# Side-chain changes at the interface of a minibinder and a PqqD family protein

The starting design is an 85-residue minibinder that rests several strands and a loop against its target, an HPr-rel-A system PqqD family protein from Methylomonas. Every structure and binding effect described here is computed, not measured.

Target sequence: MQLNYWPIFINNFIVVKWNIYQSFPIQLAFFDDQIVVFHHGSGETHLLDKNASLILSTIMESEVPICEPALLGMAIEAGLGSVDSQTLAGVLGALQNLQIIEKI

Starting design: SKKVLERLVTVQRGGITAVALLVEEEEDGEKEEFIYVLVFIIGGPIYVRPIRVSELENYEELTEEDFIEIAEKVIDEVEEELEAQ

Predicted structure:
Amino acid sequence: MQLNYWPIFINNFIVVKWNIYQSFPIQLAFFDDQIVVFHHGSGETHLLDKNASLILSTIMESEVPICEPALLGMAIEAGLGSVDSQTLAGVLGALQNLQIIEKI
Amino acid sequence: SKKVLERLVTVQRGGITAVALLVEEEEDGEKEEFIYVLVFIIGGPIYVRPIRVSELENYEELTEEDFIEIAEKVIDEVEEELEAQ
């Protein structure tokens, strides 16, 4: 009996994607390029700067969870200009810590 | 165009939260400041009441307690609106 070794290519990769936090109601008020977030779970109100507001808007407007490289590309296209991957990761971490967004 | 400059106060009363924000509006090169009072109720719409700063007497002398009173009056108005339904 001969053992055949097959390289198996699995389409199920672990891919980090971002979505709006689902465990508590969050309400958003829009002031042009700024978002005011009210989190019903914490009772906290957050005033987001332009960068965080654009990133959150992009996640919210996506009909599917979105990965970091796609977010970066969309943020640059929307006019954030000099946003790099390190700045994006920092903003995502801050929004995650506030329970405004979550990893999928 | 609207620009949020500052969060003035937050008032919570009976499951209702009101946030008063200082907002600068610019149209045709003219800038004007407003107090926007946002009212958040779980499961409801966001209620928004803009108040022109120019229509307030002695705005620069207003205290946190004055802003709380403004926010509470807006909550009263929202509650009256809900009761009329």

Binder residues Lys2, Val4, Leu21, Val23, Tyr36 and Leu38 gather around the target's Phe31, while Thr17 and Phe40 meet the target's Phe38. The binder's first strand hydrogen-bonds to target Asp32, Gln34, Gly43 and Thr45, and its loop from Ile42 to Ile46 lies near target Gln27 and His40. Each step changes the incumbent, the best design so far, and is judged against it.

## The strands facing target Phe31 and Phe38

The first step, Y36L with I41L, gives a much poorer predicted binder. On the third strand, Leu36 still touches target Phe31, and Leu41 in the loop is as peripheral as isoleucine was. The binder's first two residues form new hydrogen bonds with target Asp32, but Lys2 leaves target Phe31, Val4 loses its backbone hydrogen bond to target Gln34, and Ile46 leaves target Ala29. These scattered differences suggest a shift in how the binder sits.

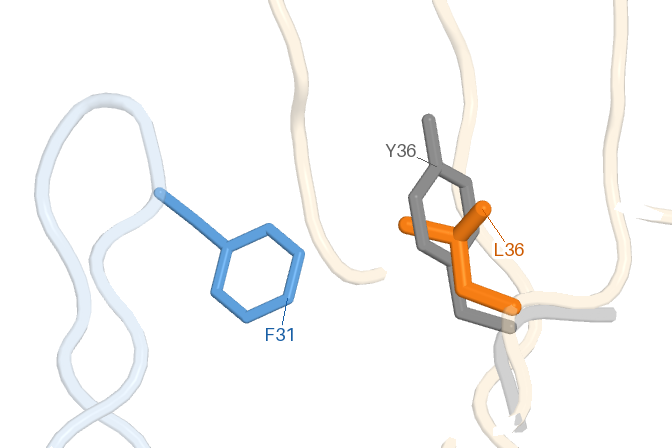
Y36L beside target Phe31, with the old side chain in gray, the new one in orange and the target in blue. These views use one predicted model apiece and draw its polar contacts as dashes; the text goes by what most predictions agree on, which may be fewer bonds.

With L38I and I42E, predicted binding is reduced. Ile38 keeps the leucine's contacts with target Phe31 and Val36 and adds target Ala29, which Ile46 gives up. Glu42 still lies against target Pro25 and His40, and Ile41 gains a backbone hydrogen bond to target Gln27. The contacts do not readily explain the decline.

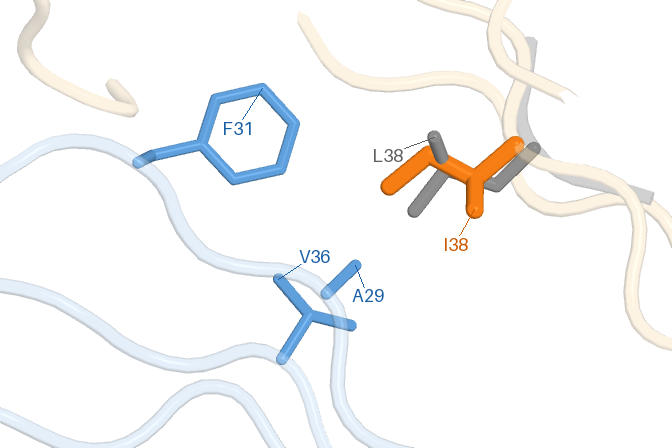
L38I with target Ala29, Phe31 and Val36.

L21E together with I41M is far less likely to bind, by the model, which cannot place the binder reliably. Leu21, on the second strand, lay against target Phe31. A carboxylate is costly to bury beside an aromatic ring, so it is a likelier cause than the peripheral methionine.

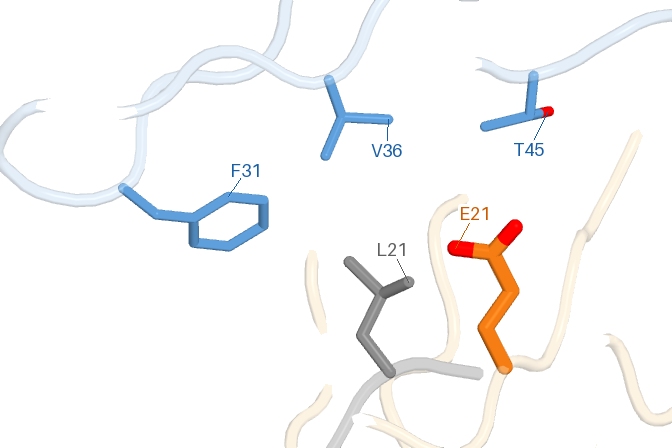
L21E with target Phe31, Val36 and Thr45.

The pair S1T and F40Y is predicted to bind much worse, and no dependable complex emerges. Ser1 only grazed target Asp32, whereas Phe40, on the third strand, rested against target Gln27 and Phe38. Tyrosine's hydroxyl may lack room or a partner there.

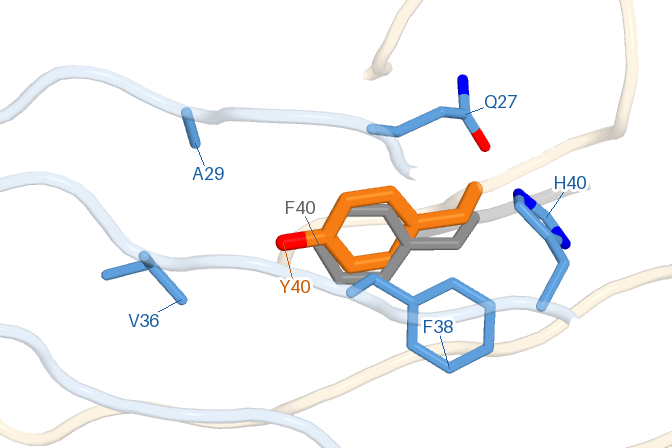
F40Y with target Gln27, Ala29, Val36, Phe38 and His40.

V4A with I46F makes a poorer predicted binder. The smaller Ala4 keeps target Phe31 but loses target Leu47 and the backbone bond to target Gln34. Phe46 only skims target Gln27 and Ala29, where isoleucine fitted closely. Lys2 also leaves target Phe31, and the hydrogen bonds from Arg7 and Gly44 disappear, so both strand and loop appear to loosen.

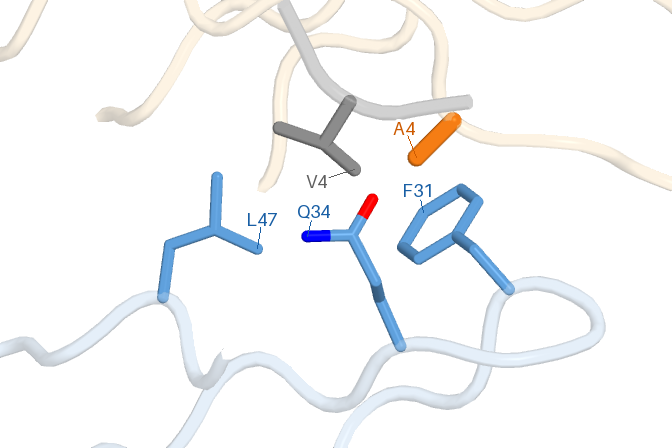
V4A with target Phe31, Gln34 and Leu47.

After R7E and L38F, predicted binding is sharply reduced and the binder's position is uncertain. Glutamate cannot donate the hydrogen bond that Arg7 gave to the backbone of target Thr45, and phenylalanine may crowd the space Leu38 filled against target Phe31 and Val36. Either could contribute.

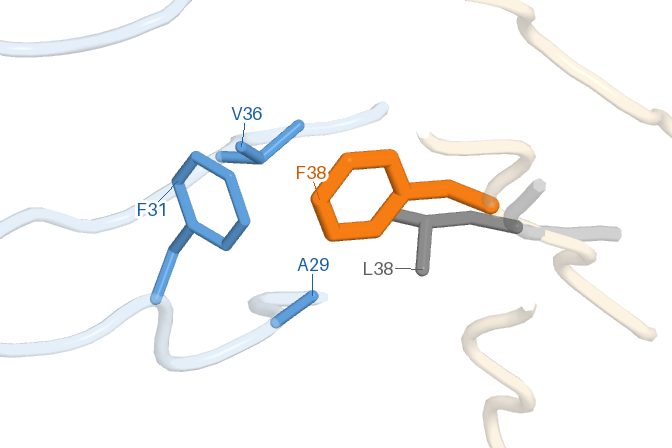
L38F with target Ala29, Phe31 and Val36.

Y36F combined with F40W is a far poorer predicted binder, again without a trustworthy placement. Both positions stay aromatic, but the ring beside target Phe31 loses its hydroxyl and the ring beside target Phe38 grows. Aromatic character alone seems insufficient.

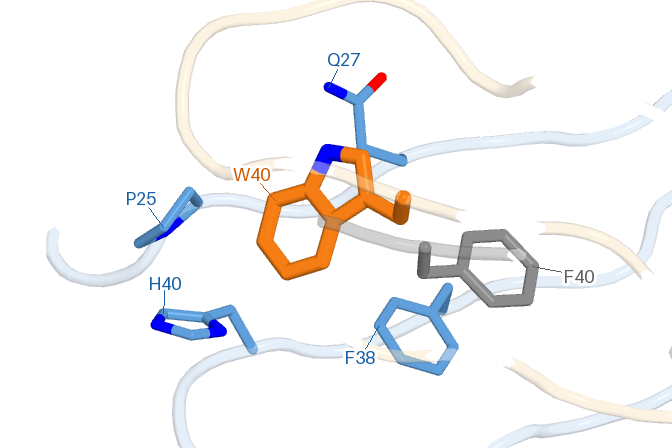
F40W with target Pro25, Gln27, Phe38 and His40.

Q12K and F40I yield a design much less likely to bind, by the model, with no settled arrangement on the target. Lysine replaces the first-strand amide that bonded to the backbone of target Gly43. Isoleucine keeps position 40 hydrophobic but gives up the flat ring.

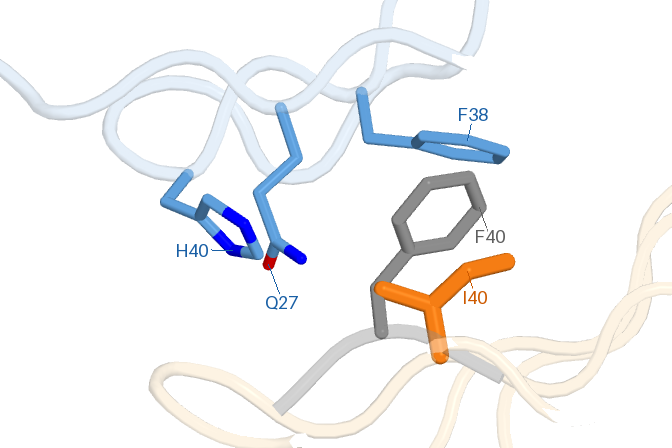
F40I with target Gln27, Phe38 and His40.

With F40N and I46E, the design is predicted to bind far worse and cannot be confidently positioned. Both changes put polar groups where nonpolar side chains covered target Gln27, Ala29 and Phe38, plausibly weakening the drive to bury this surface.

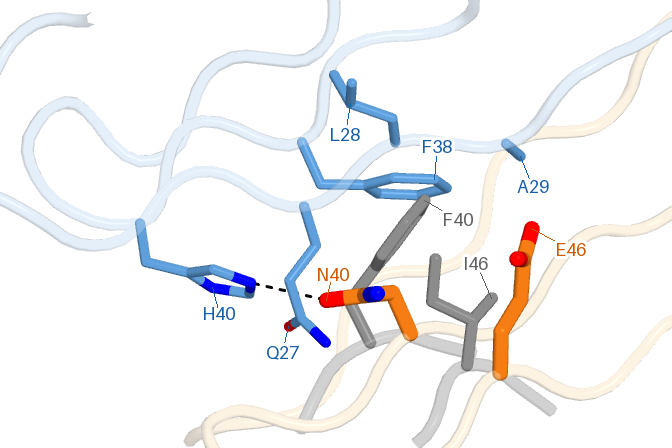
F40N and I46E with target Gln27, Leu28, Ala29, Phe38 and His40.

Q12D plus F40L greatly reduces predicted binding, leaving the complex unresolved. Aspartate cannot donate glutamine's hydrogen bond to target Gly43, and leucine is a smaller, nonplanar partner for target Phe38. Larger, smaller and polar replacements of Phe40 have all fared badly, which suggests a close fit, although each came with a second change.

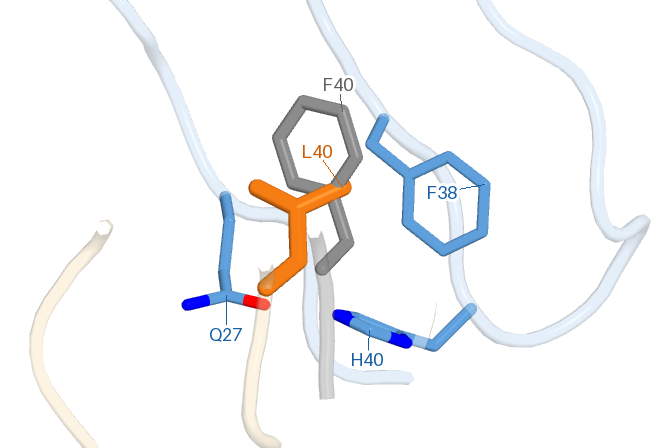
F40L with target Gln27, Phe38 and His40.

## The loop beside target Gln27 and His40

I42P with G44E is a better predicted binder and becomes the incumbent, so both changes are carried forward. Pro42 keeps the isoleucine's contact with target His40 but not target Pro25, and Glu44 retains the glycine's backbone hydrogen bond to target Gln27. No contact is added. Introducing proline and removing glycine both restrict a backbone, so the loop may be better held in shape, but neither change can be credited alone.

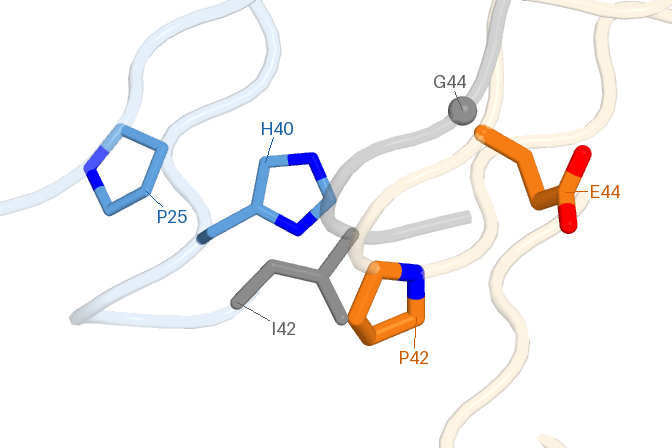
I42P and G44E with target Pro25 and His40.

I46P and I70L make the design much less likely to bind, by the model. Pro46 merely brushes target Gln27 and Leu28, and Leu38 picks up the contact with target Ala29 that isoleucine had made. Position 70, in the helix, has no lasting target contact with either residue. Lost packing at position 46 is the more direct explanation, though an effect on the fold is possible.

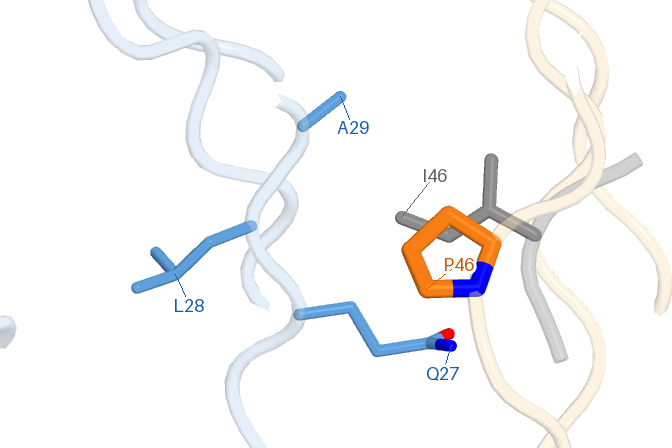
I46P with target Gln27, Leu28 and Ala29.

## The first strand and the interface margins

Predicted binding is improved by R7I with P50V, and this design becomes the incumbent. Ile7 gives up arginine's hydrogen bond to target Thr45 and only lightly touches target Thr45 and Leu47. Position 50, on the fourth strand, stays clear of the target. The contacts do not account for the gain; both new residues are β-branched and suit strands, so they may steady the binder's own sheet.

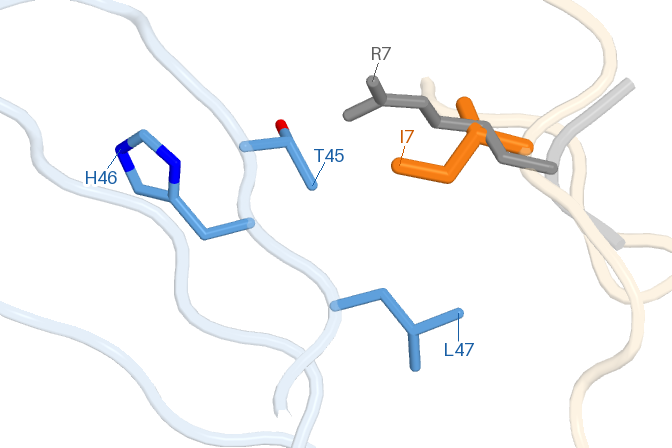
R7I with target Thr45, His46 and Leu47.

K2M and P42E produce a much poorer predicted binder. Met2 preserves lysine's contact with target Phe31 and backbone bond to target Asp32, but Glu42 lets go of target His40. Val4 gains target Val36, and Ile7 settles against target Thr45 and His46. Meanwhile Gln12 loses its bond to target Gly43, Phe40 leaves target Phe38, and Ile46 leaves target Gln27. Closer packing along the first strand apparently cannot offset these losses.

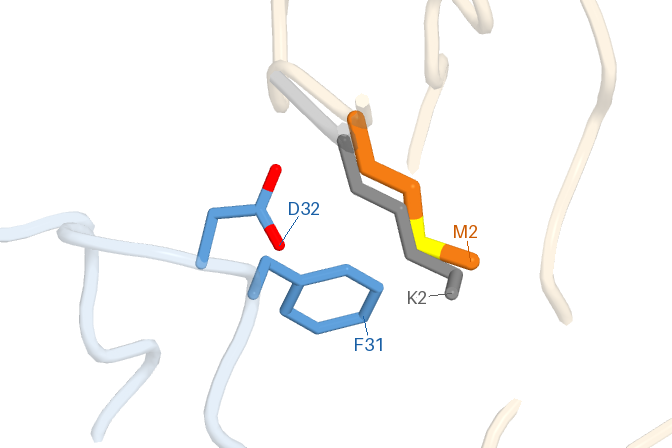
K2M with target Phe31 and Asp32.

P42F paired with I46V is predicted to bind far worse, and the model finds no convincing placement. Phenylalanine trades the compact proline beside target His40 for bulk and a freer backbone, while valine shortens the side chain covering target Gln27 and Ala29. Either could unsettle the loop.

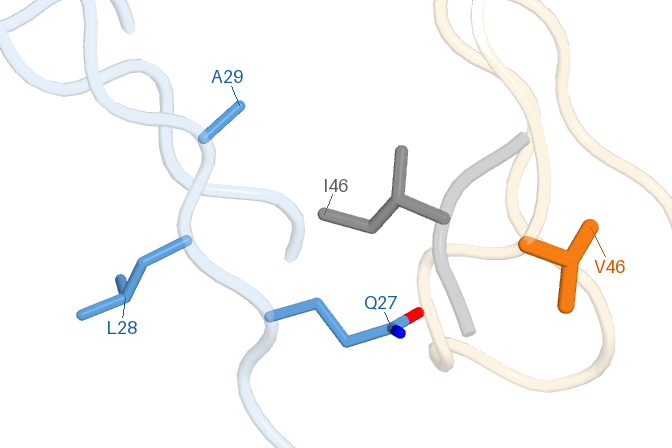
I46V with target Gln27, Leu28 and Ala29, the variant laid onto the earlier design's pose.

With V4M and I7N, predicted binding is greatly reduced. Met4 touches target Phe31, Gln34 and Leu47 but lacks valine's backbone bond to target Gln34, and Asn7 makes no persistent contact. Leu38 regains target Val36. Both changes remove β-branching, which may weaken the first strand.

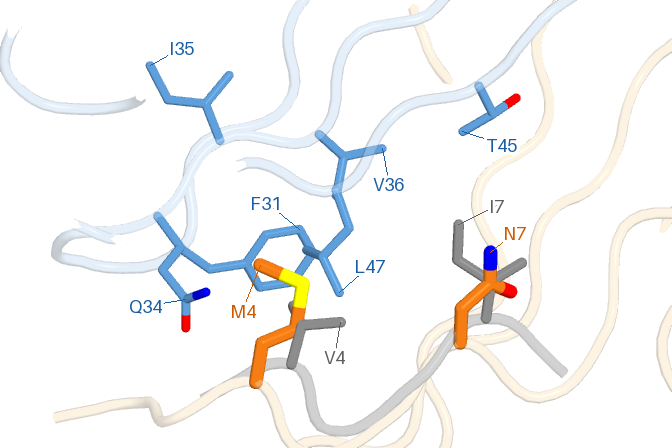
V4M and I7N with target Phe31, Gln34, Ile35, Val36, Thr45 and Leu47.

V4I with Q12N is less likely to bind, by the model. Ile4 keeps all of valine's contacts, including the backbone bond, and also lies against target Gln34. Asn12, one methylene shorter than glutamine, no longer reaches target Gly43. That missing hydrogen bond is the more evident explanation, although the changes are not separated.

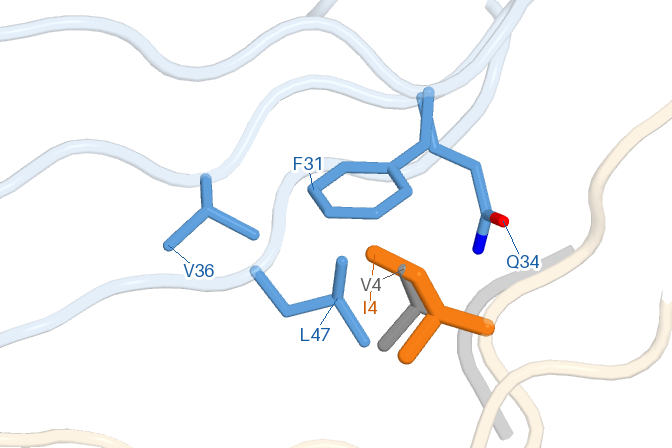
V4I with target Phe31, Gln34, Val36 and Leu47.

## What the target wants from a binder

The best design carries R7I, I42P, G44E and P50V. It is predicted to bind far better than the starting design, and its interface is modelled with confidence.

Final design: SKKVLEILVTVQRGGITAVALLVEEEEDGEKEEFIYVLVFIPGEPIYVRVIRVSELENYEELTEEDFIEIAEKVIDEVEEELEAQ

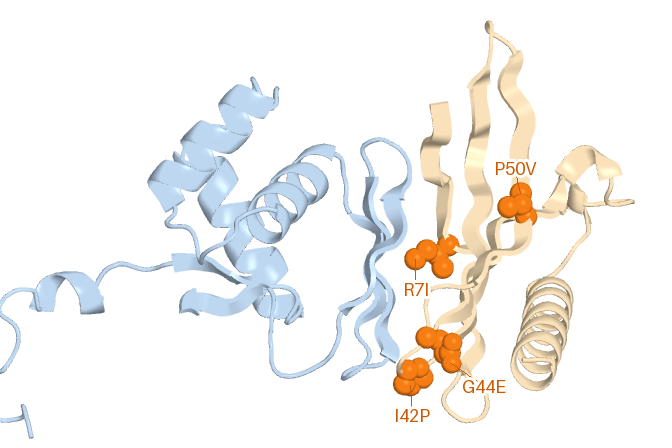
The final complex, with the target in pale blue, the binder in pale orange and side chains that differ from the start as orange spheres.

Because the changes came in pairs, the preferences at single positions are inferences. The predictions favor largely nonpolar cover for target Phe31, supplied by binder Val4, Leu21, Val23, Tyr36 and Leu38 along with Lys2. They favor phenylalanine at binder position 40 against target Gln27 and Phe38, and isoleucine at 46 against target Gln27 and Ala29. Binder Thr17 and Val19, never varied, cover target Phe38 and Thr45.

The favored hydrogen bonds join binder Lys2, Val4 and Glu44 to target Asp32, Gln34 and Gln27, respectively, and the full-length amide of Gln12 to the backbone of target Gly43. The bond from Arg7 appears dispensable. The models prefer a restrained binder loop with Pro42 and Glu44, and strand-forming residues at 7 and 50. They argue against charge at binder position 21, extra bulk at 38, alanine or methionine at 4, and replacing Gln12, Tyr36, Phe40 or Ile46, even with a close chemical relative.